Our target is a DUF2141 domain-containing protein from Novosphingobium, or possibly one domain of it. The site is a patch of strands bearing aromatic side chains, bordered by loops that offer hydrophobic residues and exposed backbone.

Here is the target: MIQPRRLYATAFAIAAAATGLTGAGVASAANAPANVARPNCAGPVSDTWVNVTIDRVRNGNGLMAVTLYADEPRKFLVKKGSMYVGRVDATAPETRMCLFVPKPGVYVLAVYHDEDSSTTIKRSGVLGLPEEGFGFSNNPPTIASIPSFRSVRLNIAKTGLSTRIHLKYP

And here is our starting design, a 77-residue minibinder with three helices: QESEEEQRERMRRLMKEFFDDFERRLAQRGDDDEENEAEERNREFMEYIEENKVSKKMRKMMIYYLNQYMIGHREHQ

The predicted pose of the binder on its target:
């Protein structure tokens, strides 16, 4: 599936909403999601999705894993704390994908470049330490710090919004 | 003076020791009351770095690997 639907849906919905008077039926018709096919996003299907562009991707090996968290600080980056993980084939220099979220609201995204296509970080190289790239929503500093939950909160106020996440490698 | 290889090996050992110990303690608790797990982990990790007197360069690398570990390892069981 080609991804022009995001632009198409935005144009129709926004234009129709702006004319809200005699176009009352027009706003409703422009807000008719049946003219915009629901994208094939990761996760449990819903009426709300966010488009994610992951950039600074070093190579196209393996998978790009994007983990979705709810607005719950105590579940962030803990075992079984995520809502789900969406995975797509990695492409360089950018990887694009989308995630369904249950409803408009605040979420957190964490990204991991799984170059071996495993579902866990593999120990690789002579030292056995993982060397695969990662990133967080809002791109907070991570080289010398652990990001605060507040710094990674992303407001997905309506369907079809876009966000860009920068990968960092060692 | 430590060689580059020796520094990387020491970093590997320190990271493994920290996470093996932390995971062992979590498994021994055996309940769902994991409130503040992330805060405890992060605080203990930073204290661990200070106690082992790692170089400024190694500190940055260890924090990098902590972030990476939390995203990949902790979410996939």

Every structure and change in binding here is computed, and none is measured in the lab. Each variant makes one or more swaps in the running best, and swaps always refer to the binder. At the outset, its third helix lies across the aromatic patch, while the other two touch the loops.

We begin with p.Arg8Glu, p.Ile63Arg and p.His76Tyr. With these introduced, predicted affinity falls sharply. No reliable bound arrangement emerges, so we have only the old contacts. Binder Arg8 and His76 graze the target, whereas Ile63 rests on target Ala144 and Ser145. A long, charged side chain there is a plausible culprit, though the swaps aren't separated.

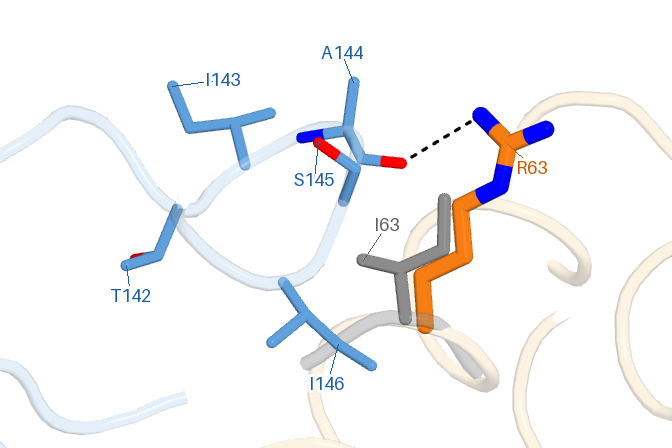
Here is p.Ile63Arg beside target Thr142 to Ile146, with the old side chain gray, the new one orange and target residues blue. Here and below, any dashes link polar atoms that lie close in one sampled model; a bond that most other predictions lack is treated as absent in the text.

Next, p.Arg12Glu leaves the binder's modelled hold about as it was. Both side chains lie against target Leu127 and Leu129 and hydrogen-bond to that loop's backbone, suggesting that the sign of the charge matters little. We keep the starting design.

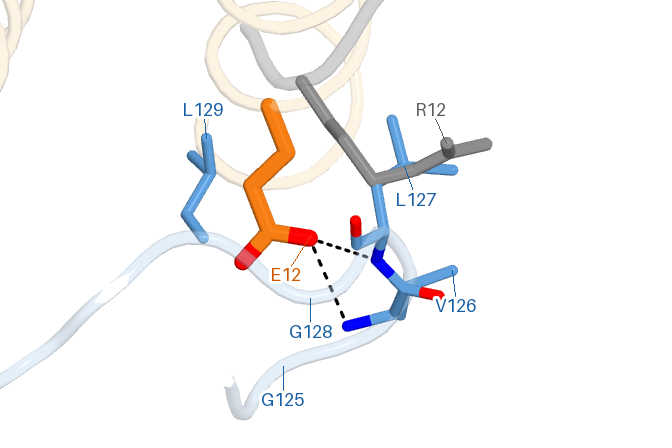
We see p.Arg12Glu beside target Gly125 to Leu129.

In this binder, p.Lys60Glu with p.Tyr65Asn does not appreciably alter predicted binding. Binder Asn65 keeps the tyrosine's contact with target Leu129 but loses Pro130, while binder Glu60 settles against target Ile143. Gains and losses may cancel, and neither swap is kept.

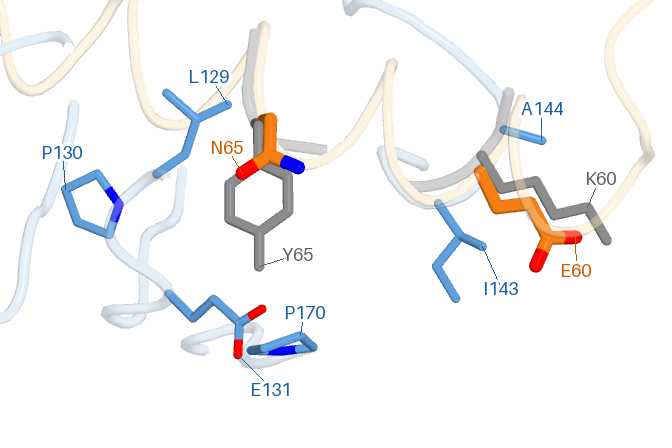
Here are p.Tyr65Asn and p.Lys60Glu with target Leu129, Pro130, Ile143 and Ala144.

Here's what p.Arg12Glu, p.Tyr69Glu and p.Arg74Gly do together: they raise predicted affinity. Binder Arg74 leans on target Lys79, whereas Gly74 hydrogen-bonds through its backbone to target Ser82. Binder His76 also gains a backbone bond with target Lys80. Meanwhile, binder Glu12 still touches target Leu127, and binder Glu69 only brushes target Ile121. Perhaps shedding the long side chain lets the helix end settle, though glycine can't take sole credit. All three swaps go forward.

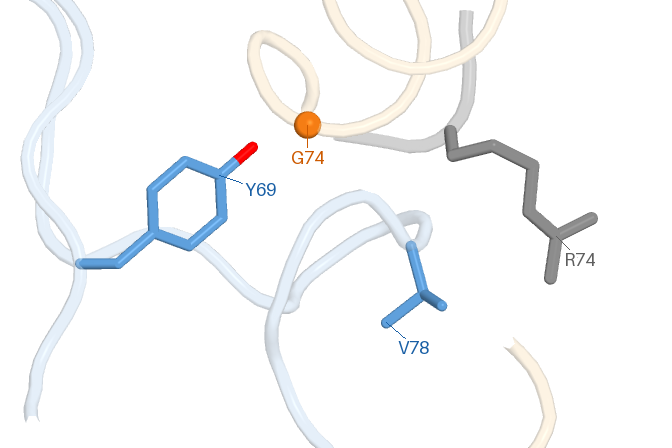
This is p.Arg74Gly near target Tyr69 and Val78, with the old binder laid onto the new pose.

The variant carrying p.Arg8Tyr and p.Gln77Trp is predicted to bind less tightly than the running best. Binder Tyr8 makes fuller contact than arginine, touching target Arg123, Leu127 and Leu129, and binder Trp77 meets target Val85. But the binder's tail loses its hydrogen bonds to target Ser82 and Lys80, which the added packing apparently can't replace.

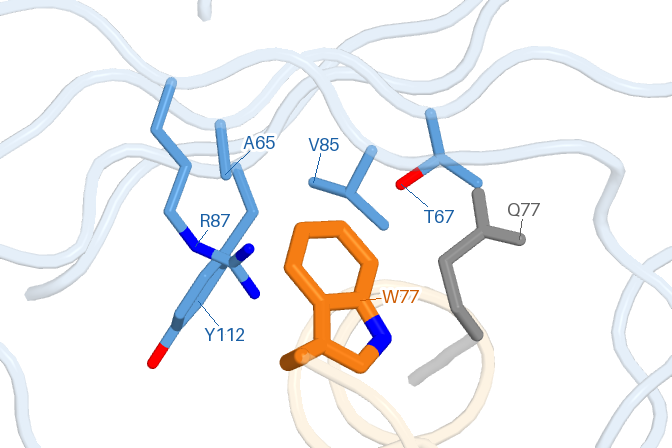
This is p.Gln77Trp near target Val85, Arg87 and Tyr112, with the old binder laid onto the new pose.

With p.Glu12Arg, p.Asn67Ile and p.Gly74Arg introduced, computed affinity falls. Binder Asn67 bonds to the backbone of target Ser145; isoleucine touches target Phe134 and Phe136 but cannot make that bond. The binder shifts, its Ile71 leaves both rings, and its position 74 loses target Ser82. Either missing hydrogen bond could contribute.

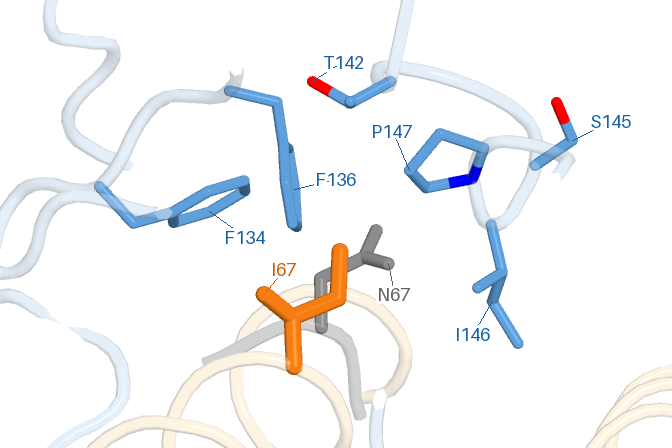
We see p.Asn67Ile among target Phe134, Phe136, Thr142 and Ser145.

The pair p.Ile63Asn and p.Glu75Pro leaves the modelled hold far looser, with no dependable placement on the target. Before the swaps, binder Ile63 sits against target Ala144 and Ser145, and binder Glu75 forms a salt bridge with target Arg87. Asparagine is less hydrophobic, while proline removes the charge and can disrupt a helix, so both are suspects.

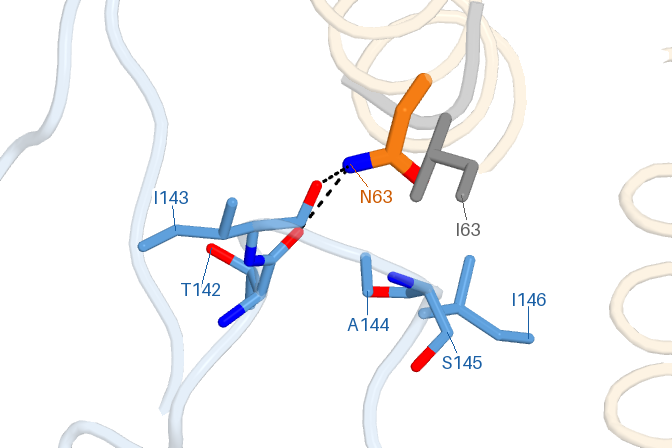
Here is p.Ile63Asn beside target Thr142 to Ile146.

In this binder, p.Tyr64Met with p.Gln77Leu makes little difference to expected binding. Binder Met64 keeps contact with target Phe134 and Pro170 but lacks tyrosine's bond to the target Glu132 backbone. Binder Leu77 gives up the bonds to target Ser82, so those look dispensable, although a new salt bridge from binder Glu23 to target Lys79 may compensate. Neither swap is kept.

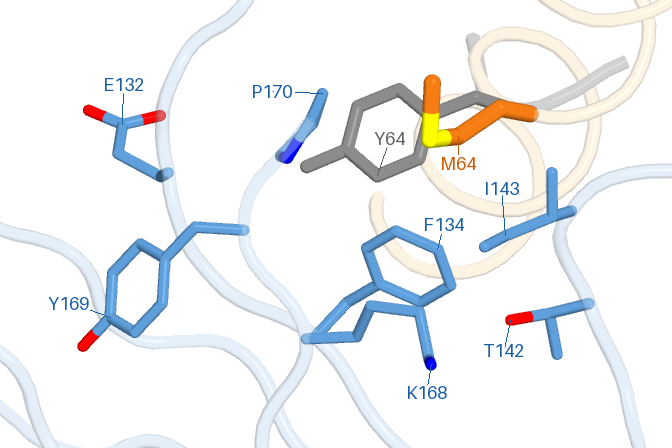
We see p.Tyr64Met among target Glu132, Phe134, Ile143 and Pro170.

Here's what p.Tyr64Ser does: it keeps predicted affinity roughly unchanged. Serine hardly reaches target Phe134 and loses Tyr169 and Pro170, while binder Glu69 gains a salt bridge with target Arg123. So a well-connected ring can be replaceable, perhaps because other contacts adjust. The tyrosine stays.

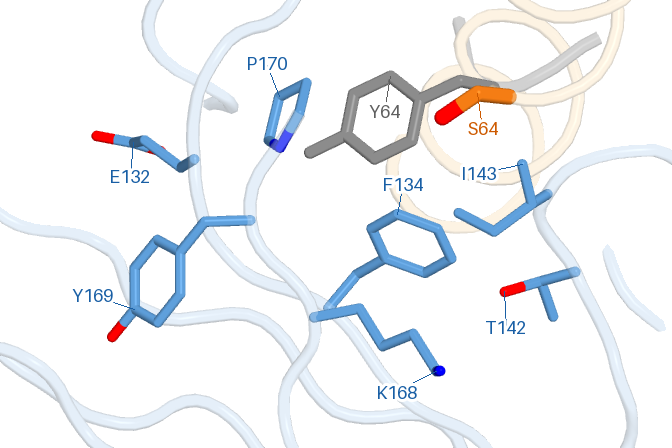
This is p.Tyr64Ser near target Phe134, Tyr169 and Pro170.

The p.Asn36Thr variant is predicted to bind far more tightly than the running best. In the binder's loop, asparagine only skims target Pro73 and Arg74, whereas threonine nestles against both, plausibly helped by its methyl group. Contacts rearrange elsewhere too: binder Asn42 and Tyr65 gain bonds to the backbone of target Ile146 and Leu129, respectively. This lone swap earns the credit and goes forward.

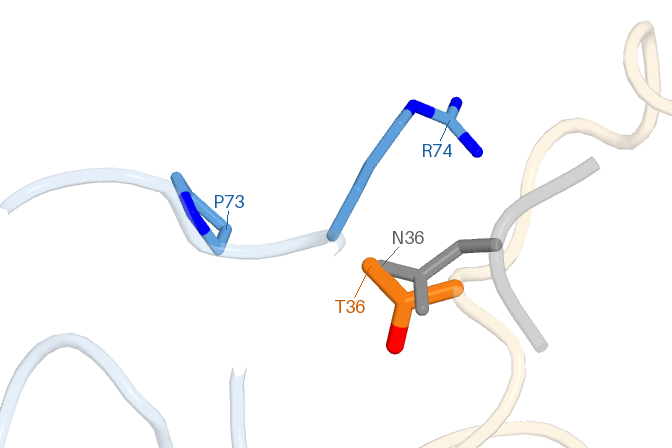
Here is p.Asn36Thr beside target Pro73 and Arg74.

With p.His73Ile and p.His76Gln introduced, computed affinity rises. Binder Ile73 keeps contact with target Val78 and trades a backbone bond to Lys79 for packing against it. Binder Gln76 stops touching target Lys79 but retains the backbone bond with Lys80. Isoleucine may suit the greasy parts of this loop, though we can't apportion the gain. Both swaps go forward.

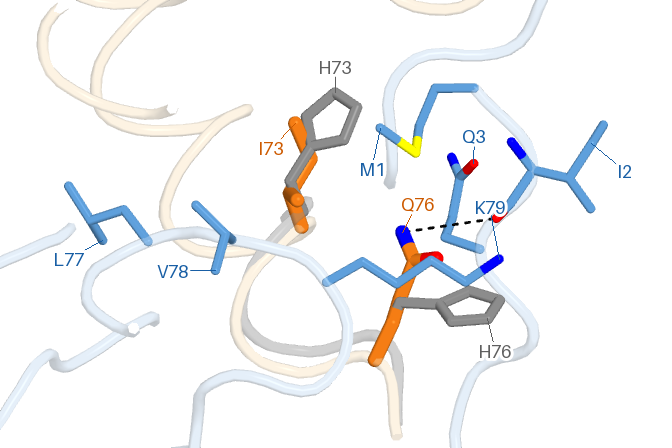
We see p.His73Ile and p.His76Gln near target Leu77, Val78 and Lys79.

Together, p.Asp20Pro and p.Ile71Leu leave the modelled hold much looser. Binder Leu71 touches target Ala110, Phe134 and Phe136 just as isoleucine does, and binder position 20 has no lasting contact either way. The contacts explain little here. Proline may strain the first helix, or leucine's shape may fit less well.

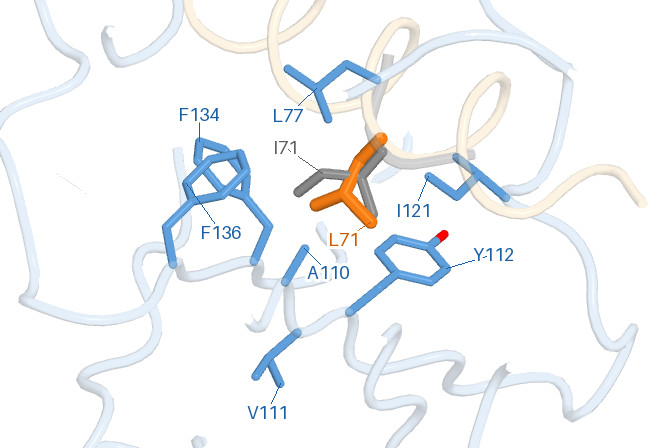
This is p.Ile71Leu among target Ala110, Tyr112, Phe134 and Phe136.

In this binder, p.Asn42Val with p.Gln68Trp reduces predicted binding. Packing largely survives, but hydrogen bonds to the target backbone vanish: from binder Asn42 to target Ile146, and from binder Gln68 to target Pro130 and Glu132. The amides seem to supply something that hydrophobic bulk doesn't.

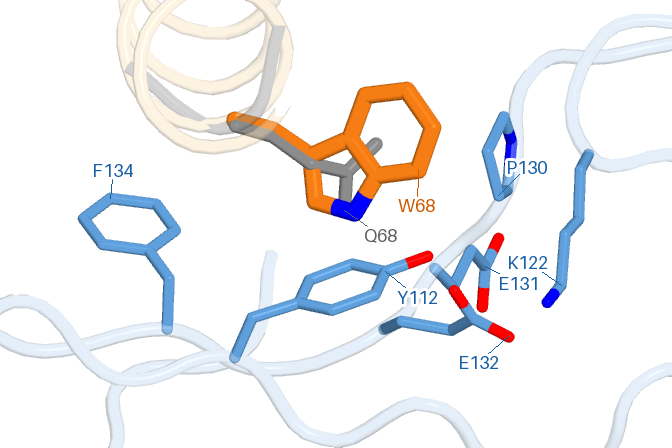
Here is p.Gln68Trp among target Tyr112, Pro130 and Glu132.

Here's what p.Lys16Gln, p.Glu37Met and p.Glu69Gly do: they lower expected affinity greatly. Binder Gln16 gains a bond to the target Gly125 backbone, binder Met37 still touches target Val78, and binder Asn42 loses its bond to target Ile146. That hardly accounts for such a drop. Binder position 69 has no stable contact, but glycine in mid-helix might loosen the main binding helix.

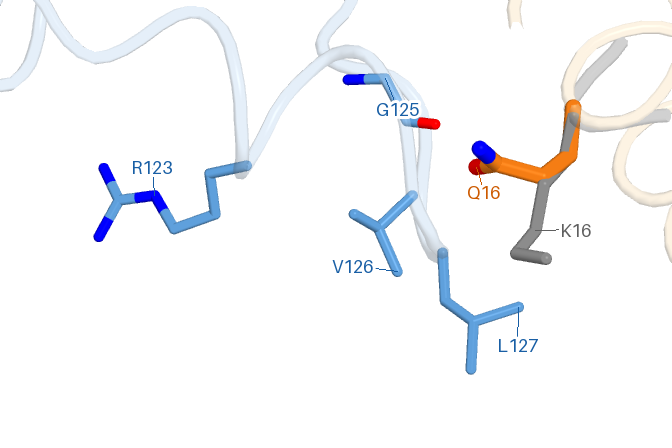
We see p.Lys16Gln near target Arg123, Gly125, Val126 and Leu127.

The variant with p.Ile63Val, p.Ile73Phe and p.Glu75Arg is predicted to bind less tightly than the running best. Binder Val63 preserves isoleucine's contacts, but binder Phe73 loses target Lys79, and binder Arg75 puts a positive charge beside target Arg87 in place of a salt bridge. Repulsion is a reasonable explanation, though it isn't tested alone.

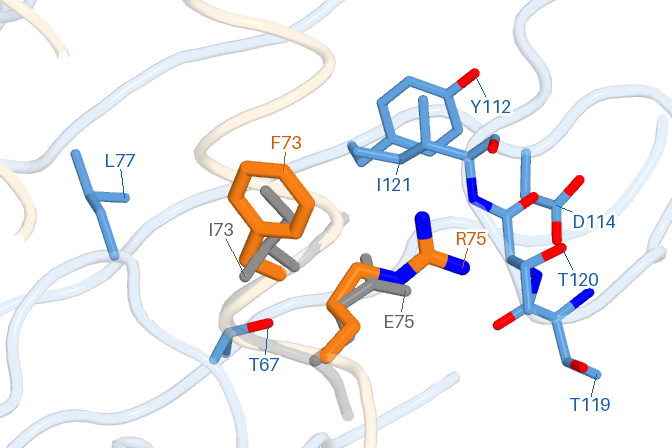
Here are p.Glu75Arg and p.Ile73Phe with target Thr67, Leu77 and Tyr112.

On its own, p.Glu12Tyr leaves the modelled hold about as it was. The ring keeps contact with target Leu129 and adds Gly128, again suggesting a tolerant position. The swap isn't kept.

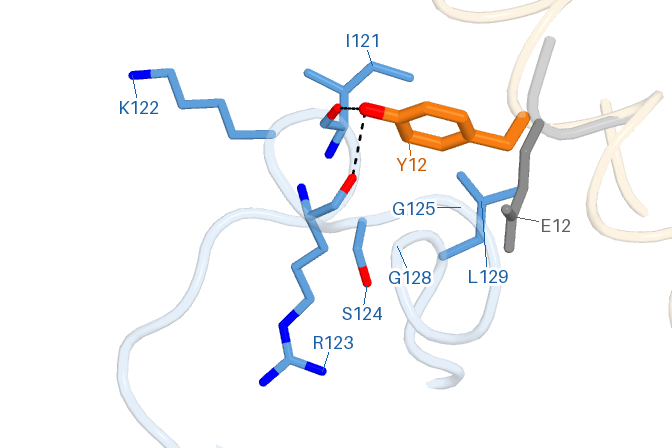
This is p.Glu12Tyr near target Arg123, Gly128 and Leu129.

Our best design, then, carries p.Arg12Glu, p.Asn36Thr, p.Tyr69Glu, p.His73Ile, p.Arg74Gly and p.His76Gln. It is predicted to bind far better than the start, with a confidently modelled interface.

Here is its sequence: QESEEEQRERMERLMKEFFDDFERRLAQRGDDDEETEAEERNREFMEYIEENKVSKKMRKMMIYYLNQEMIGIGEQQ

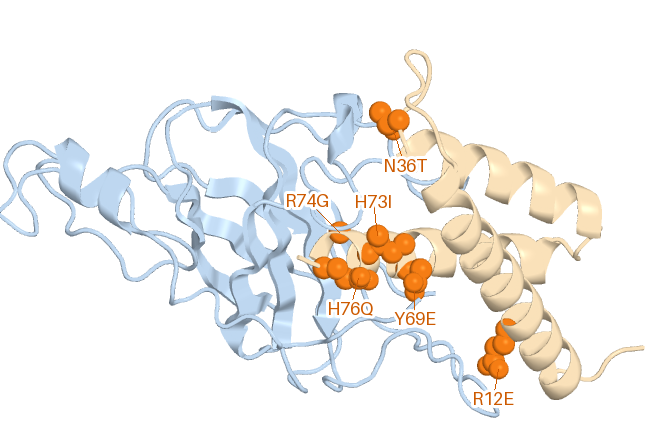
The whole final complex has the target pale blue, the binder pale orange, and side chains that differ from the start as orange spheres.

So what does this target want? The predictions favor a third helix laid across the aromatic patch, with binder Ile71 on target Phe134 and Phe136, and binder Ile63 against target Ala144. Around that core, they favor amides at binder positions 42, 67 and 68 that bond to exposed target backbone, and an acidic residue at 75 facing target Arg87. Near the helix end, they favor isoleucine at 73 and glycine at 74, with backbone bonds to the neighboring target loop. Those preferences are inferred from combined swaps. The clearest single lesson is threonine at binder position 36, against target Pro73 and Arg74, while binder positions 12 and 64 tolerate quite different side chains.

The predictions discourage polar or charged residues at binder position 63, positive charge at 75, and trading the amides' hydrogen bonds for hydrophobic contact. They also suggest keeping proline out of the helices and glycine out of their middles, even at positions that don't touch the target.